# A nanobody against a Geomicrobium amidase

The starting design is a nanobody that lays its three binding loops, CDR1 to CDR3, across a loop-rich surface of N-acetylmuramoyl-L-alanine amidase from Geomicrobium sp. JCM 19055. All structures and binding outcomes here come from computation, not measurement.

Target sequence: MERGGANVIMTRSNDTFIELVERARIANRANADLFISVHANAFPAASARGAETFYHPNDGPDSRRLATALQNRLVRDTGMNHRRVDPANFSVLRNTNMTASLIELGFVTNAGDASIMRQPGYPARAGEALYQGVLDFYR

Starting nanobody: QVQLVESGGGLVQAGGSLRLSCAASGSIYSILYMGWYRQAPGKQRELVAAISSDGDTYYADSVKGRFTLSRDNAKNTVYLQMNSLKPEDTAVYYCNVRQPDEYWGQGTQVTVSS

Numbering is sequential along each chain, not by an antibody scheme. Binder Tyr33, Ala50, Ser52 and Asp56 surround target Phe43, and binder Asp54 and Asp56 form salt bridges with target Arg83. Binder Tyr29 and Pro100 both meet target Asn89. Each candidate is built from, and compared with, the incumbent, the best design so far.

## 1. S30D + Y33F

Does S30D + Y33F confer improved recognition of the target? No, predicted recognition worsens sharply.

In the incumbent's CDR1, Ser30 hydrogen-bonds to the backbone of target Pro87, and Tyr33 rests against target Phe43. The candidate cannot be placed reliably, so its contacts are unknown. Aspartate adds a charge and phenylalanine removes a hydroxyl, but neither mutation can be blamed individually.

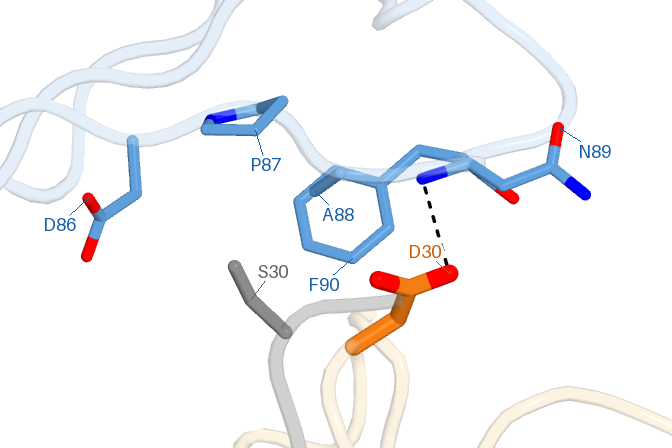
S30D is shown near target Asp86, Pro87 and Ala88, with the old side chain gray, the new one orange and target residues blue. The close-ups each come from a single predicted structure, whose polar contacts are dashed; some don't hold up in repeat predictions, and the text doesn't count them.

## 2. Y29L

Could you tell me whether the Y29L variant loses or gains affinity relative to the incumbent? It gains predicted affinity.

Tyr29 in CDR1 lies against target Pro57 and Asn89. Leucine keeps both contacts and adds target Ala88, suggesting that a compact, branched hydrophobic group fits here better than a long aromatic one. Y29L is carried forward.

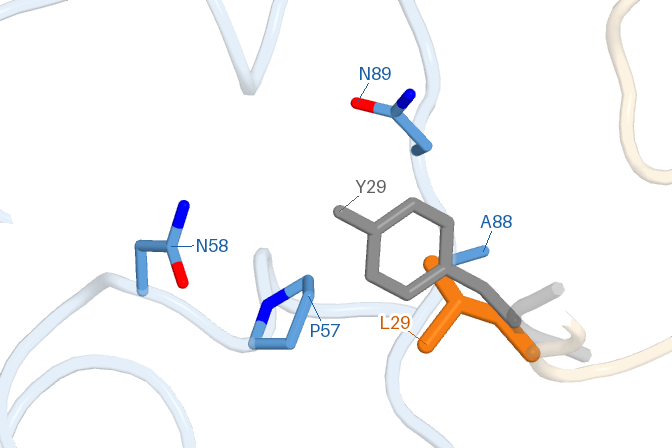
Y29L is shown with target Pro57, Ala88 and Asn89.

## 3. D56S

What is the net effect on binding when the incumbent acquires D56S? A net loss in predicted binding.

Asp56 in CDR2 touches target Phe43 and Ala48, hydrogen-bonds to Ser47 and pairs with Arg83. Serine retains Ser47 and Ala48 but gives up Phe43 and the salt bridge, while binder Tyr58 loses target Ala45. A new hydrogen bond from binder Ser53 to target Arg83 apparently cannot make up for aspartate's charge and reach.

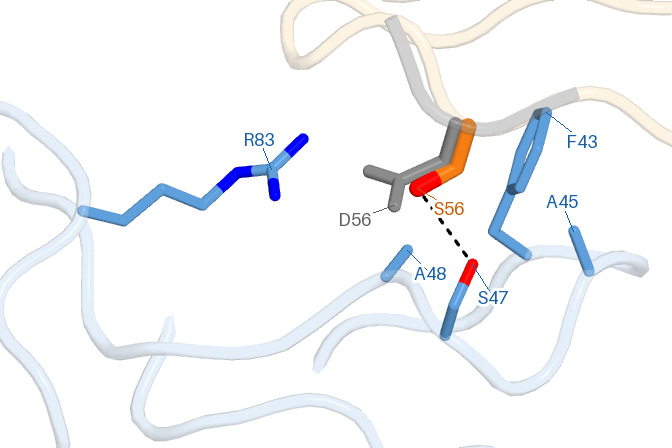
D56S is shown with target Phe43, Ser47, Ala48 and Arg83.

## 4. I31Y + S52W

What is the expected affinity change for I31Y + S52W? A large decrease.

Ile31 in CDR1 only grazes target Arg84, while Ser52 in CDR2 sits against target Phe43. With both enlarged to aromatics, no dependable binding arrangement emerges. Crowding is plausible, especially where tryptophan replaces a small residue already in contact, but the two effects cannot be separated.

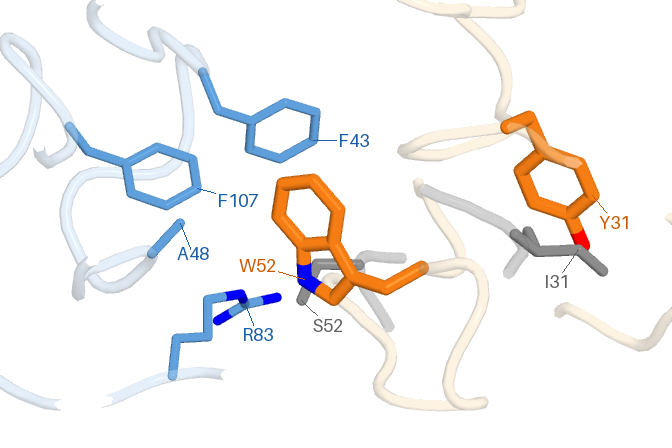
I31Y + S52W is shown with target Phe43, Ala48, Arg83 and Phe107.

## 5. Y58K

Is binding to the target lower or higher after Y58K? Lower, by prediction.

Tyr58 in CDR2 covers target Pro44 and Ala45, and lysine touches the same pair, so the contacts alone do not explain the loss. A flat ring may suit this nonpolar patch better than a flexible, charged chain.

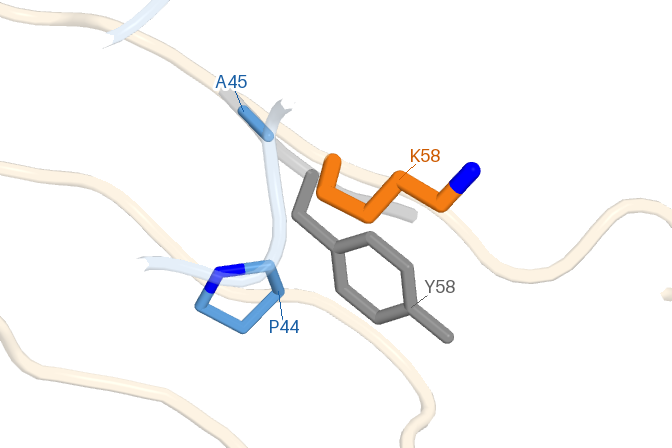
Y58K is shown with target Pro44 and Ala45.

## 6. S53R

Is it true that S53R would leave binding unaffected? No, binding is predicted to drop.

In the incumbent, Ser53 of CDR2 only brushes target Arg83 and Arg84. Arginine brings its positive charge close to Arg84, and binder Ser30 loses its hydrogen bond to target Pro87. Although binder Asp54 gains a salt bridge with Arg84, the repulsion and the lost bond probably outweigh it.

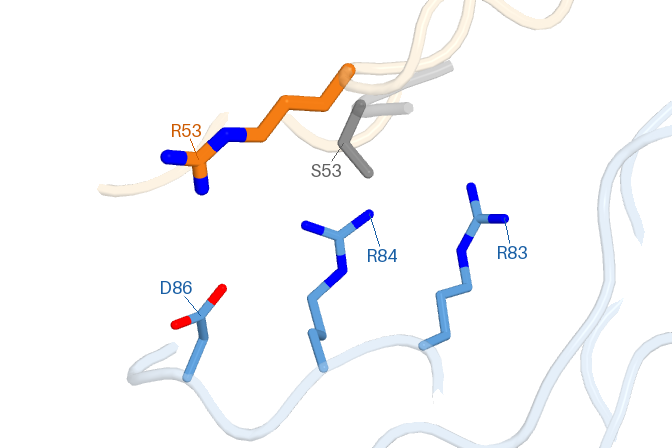
S53R is shown with target Arg83, Arg84 and Asp86.

## 7. Y33W

Does Y33W improve recognition of the target? No, modelled recognition worsens.

Tryptophan meets target Phe43 just as tyrosine does, and binder Ser53 gains a hydrogen bond to target Arg83. These contacts leave the decline unexplained, though the larger ring may be harder to accommodate.

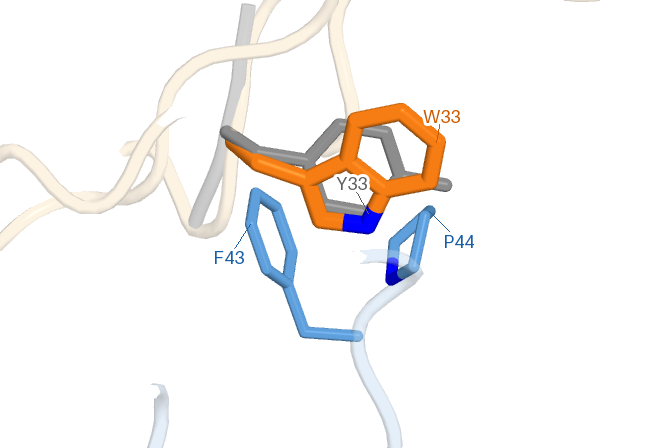
Y33W is shown with target Phe43 and Pro44.

## 8. S52I + Y58I

Does the S52I + Y58I variant lose or gain affinity relative to the incumbent? It loses a great deal of predicted affinity.

Ile52 keeps serine's contact with target Phe43, adding Ala48 and a backbone hydrogen bond to Arg83. Ile58 keeps target Ala45 but trades Pro44 for Phe43. The nanobody shifts, however: its Ala50 leaves target Phe43, its Asp54 no longer lies against Arg83, and its Asp56 loses the bond to Ser47. Together, the isoleucines seem to make local contacts at the expense of the wider CDR2 fit.

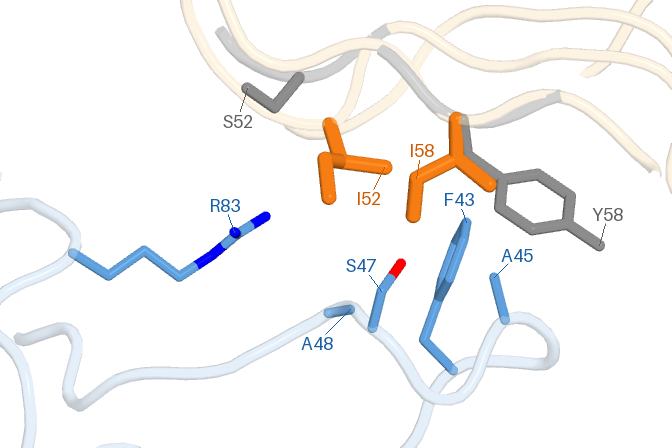
S52I + Y58I is shown with target Phe43, Ala45, Ala48 and Arg83, the old binder overlaid on the new pose.

## 9. Y33H

What is the net effect on binding of introducing Y33H? A net gain in computed binding.

Histidine preserves tyrosine's contact with target Phe43, and the additions appear elsewhere in CDR1. The backbone of binder Ser27 hydrogen-bonds to target Asn89, Leu29 reaches target Pro87, and Leu32 reaches target Phe90. A smaller ring may let the loop settle closer, consistent with tryptophan's poorer showing. Y33H joins Y29L in the incumbent.

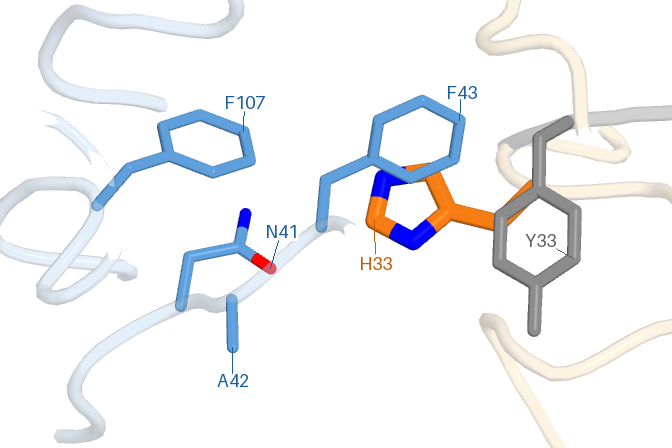
Y33H is shown with target Asn41, Phe43 and Phe107.

## 10. D56H + Y58F

What affinity change is expected for D56H + Y58F? A steep decrease.

His56 still engages target Ser47 and Ala48 but lacks aspartate's Phe43 contact and Arg83 salt bridge. Phe58, like tyrosine, covers target Pro44 and Ala45. Elsewhere, binder Leu29 loses target Ala88 and Asn89, despite new contacts with target Phe107 and Leu102. The missing charge is a reasonable suspect, given D56S, but Y58F may contribute.

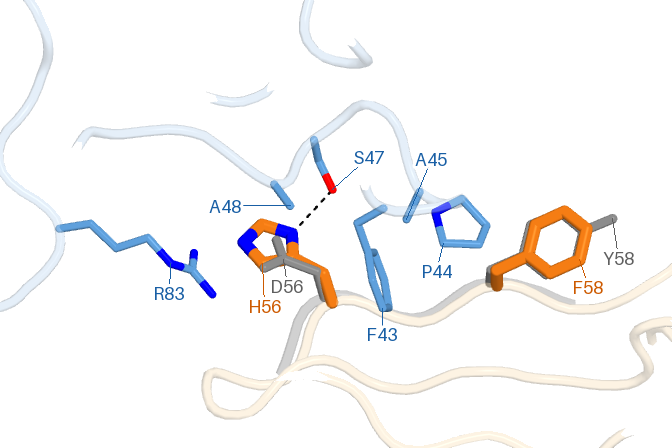
D56H + Y58F is shown with target Phe43, Pro44, Ala45, Ser47 and Arg83.

## 11. D56S

Is binding lower or higher after D56S, now that the incumbent carries His33? It is predicted to be much lower.

Serine again holds target Ser47 and Ala48 while surrendering Phe43 and Arg83. This time the nanobody also moves, breaking the links from its Ser27 to target Asn89, Leu29 to Pro87 and Asp54 to Arg84. Asp56 thus appears to help position the whole binder.

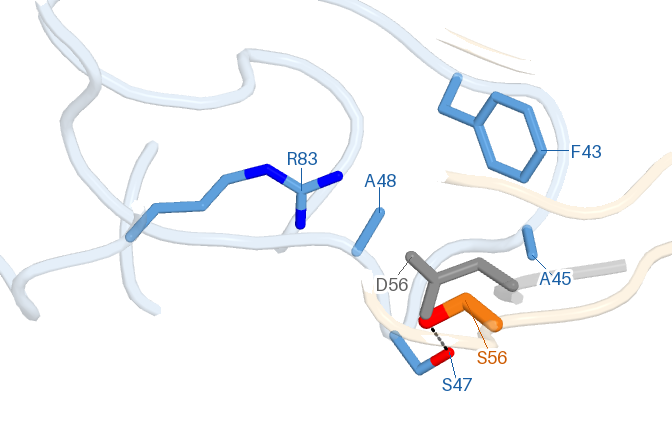
D56S is shown with target Phe43, Ser47, Ala48 and Arg83.

## 12. Y58W + P100L

Would Y58W + P100L leave binding unaffected? No, predicted binding falls substantially.

Trp58 keeps tyrosine's contacts with target Pro44 and Ala45. In CDR3, Pro100 touches target Asn89 and Phe90, whereas leucine touches His39 and Phe90. CDR1 picks up some contacts, but two salt bridges disappear: binder Asp54 with target Arg84, and binder Asp56 with target Arg83. The added bulk at either site could be disturbing these pairs.

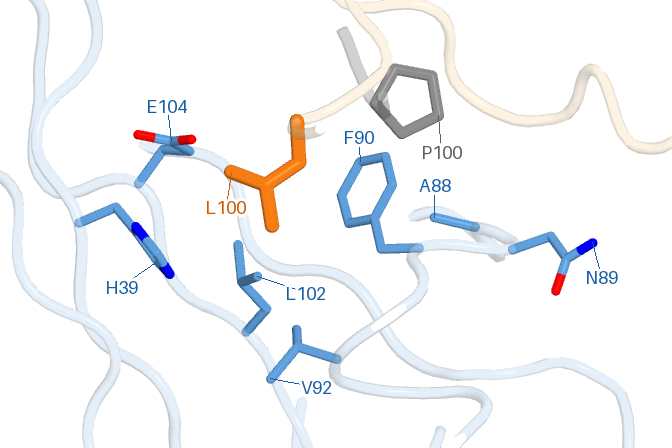
P100L is shown with target His39, Asn89 and Phe90.

## 13. P100A

Does P100A confer improved recognition of the target? No, recognition is predicted to worsen.

Alanine retains proline's contacts with target Asn89 and Phe90, and binder Ser53 gains a bond to target Arg83. However, binder Ser27 loses its backbone bond to target Asn89, Leu29 loses Pro87, and Asp54 loses its salt bridge with Arg84. Replacing proline may subtly alter CDR3's shape, with effects on the other loops.

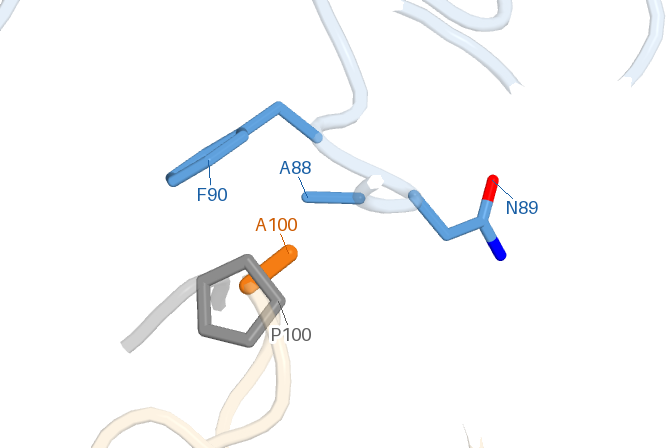
P100A is shown with target Ala88, Asn89 and Phe90.

## 14. S52T + P100G

Does the S52T + P100G variant lose or gain affinity against the incumbent? It is predicted to gain affinity.

Thr52 keeps serine's contact with target Phe43 and adds a hydrogen bond to Arg83. Gly100 scarcely reaches target Asn89 and Phe90, but neighboring binder Gln99 now lies against Asn89 and bonds to it backbone to backbone. In exchange, Gln99 loses target Asn41 and Phe90, and binder Asp54 loses its salt bridge with target Arg84.

Threonine offers both a methyl and a hydroxyl, while glycine may allow a backbone shape that alanine disfavors. Neither is tested alone, so the credit belongs to the pair, and both are carried forward.

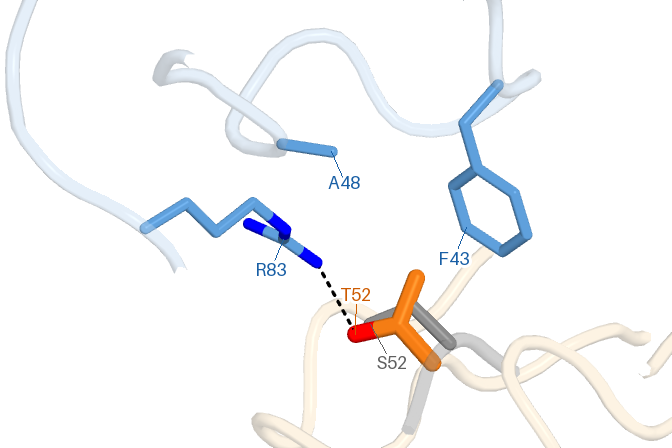
S52T is shown with target Phe43, Ala48 and Arg83.

## 15. S30T

What is the net effect on binding when the incumbent takes on S30T? Essentially none is predicted.

Threonine makes the same hydrogen bond as serine to the backbone of target Pro87. The hydroxyl seems to do the work, with the extra methyl merely tolerated. Ser30 stays.

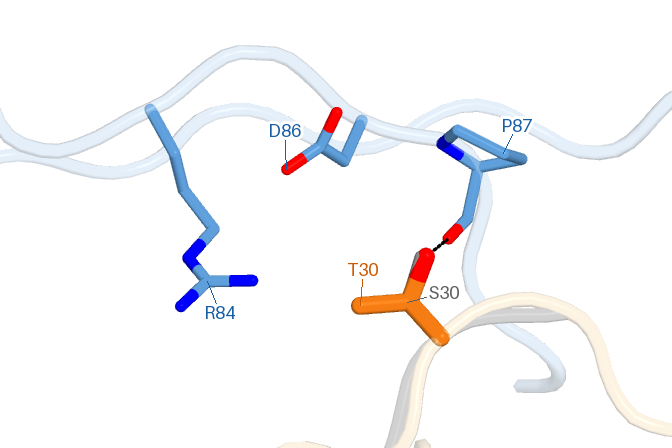
S30T is shown with target Arg84, Asp86 and Pro87.

## What the target wants

The best design is candidate 14, which carries Y29L + Y33H + S52T + P100G. Its interface is modelled with confidence, and its predicted binding is far better than that of the start.

Final nanobody: QVQLVESGGGLVQAGGSLRLSCAASGSILSILHMGWYRQAPGKQRELVAAITSDGDTYYADSVKGRFTLSRDNAKNTVYLQMNSLKPEDTAVYYCNVRQGDEYWGQGTQVTVSS

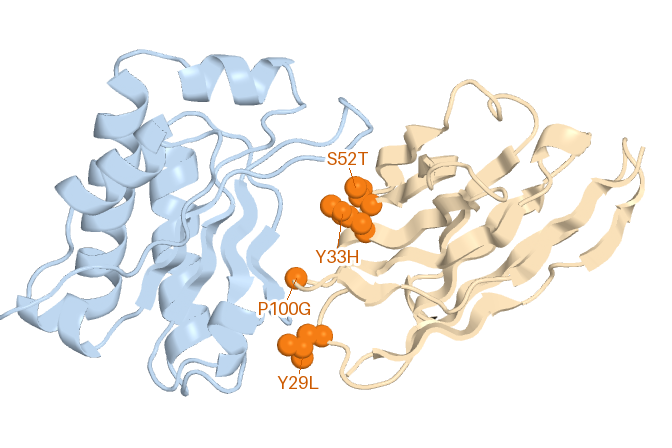
The final complex is shown with the target pale blue, the binder pale orange and the side chains that differ from the start as orange spheres.

Around target Phe43 and Arg83, the predictions favor modestly sized side chains and negative charge. Binder His33, Ala50 and Thr52 surround the ring, while Thr52, Asp54 and Asp56 engage the arginine. Asp56 has particularly strong support, since every candidate replacing it fares worse. Tyrosine remains the preferred residue at binder position 58, over target Pro44 and Ala45.

Along target Pro87 to Phe90, the predictions favor a compact hydrophobic residue at binder position 29 and a small hydroxyl-bearing one at 30. Glycine at 100 is supported only alongside Thr52. Binder Arg98 and Asp101 also form salt bridges with target Glu104 and Arg94, respectively, though no mutation tests them.

The predictions argue against removing the charge at binder position 56, placing arginine at 53 or lysine at 58, enlarging 33 to tryptophan, and putting alanine at 100. Paired mutations that add bulk at 52 or 100 also fare poorly, so a new contact seems worthwhile only when the rest of the interface stays well seated.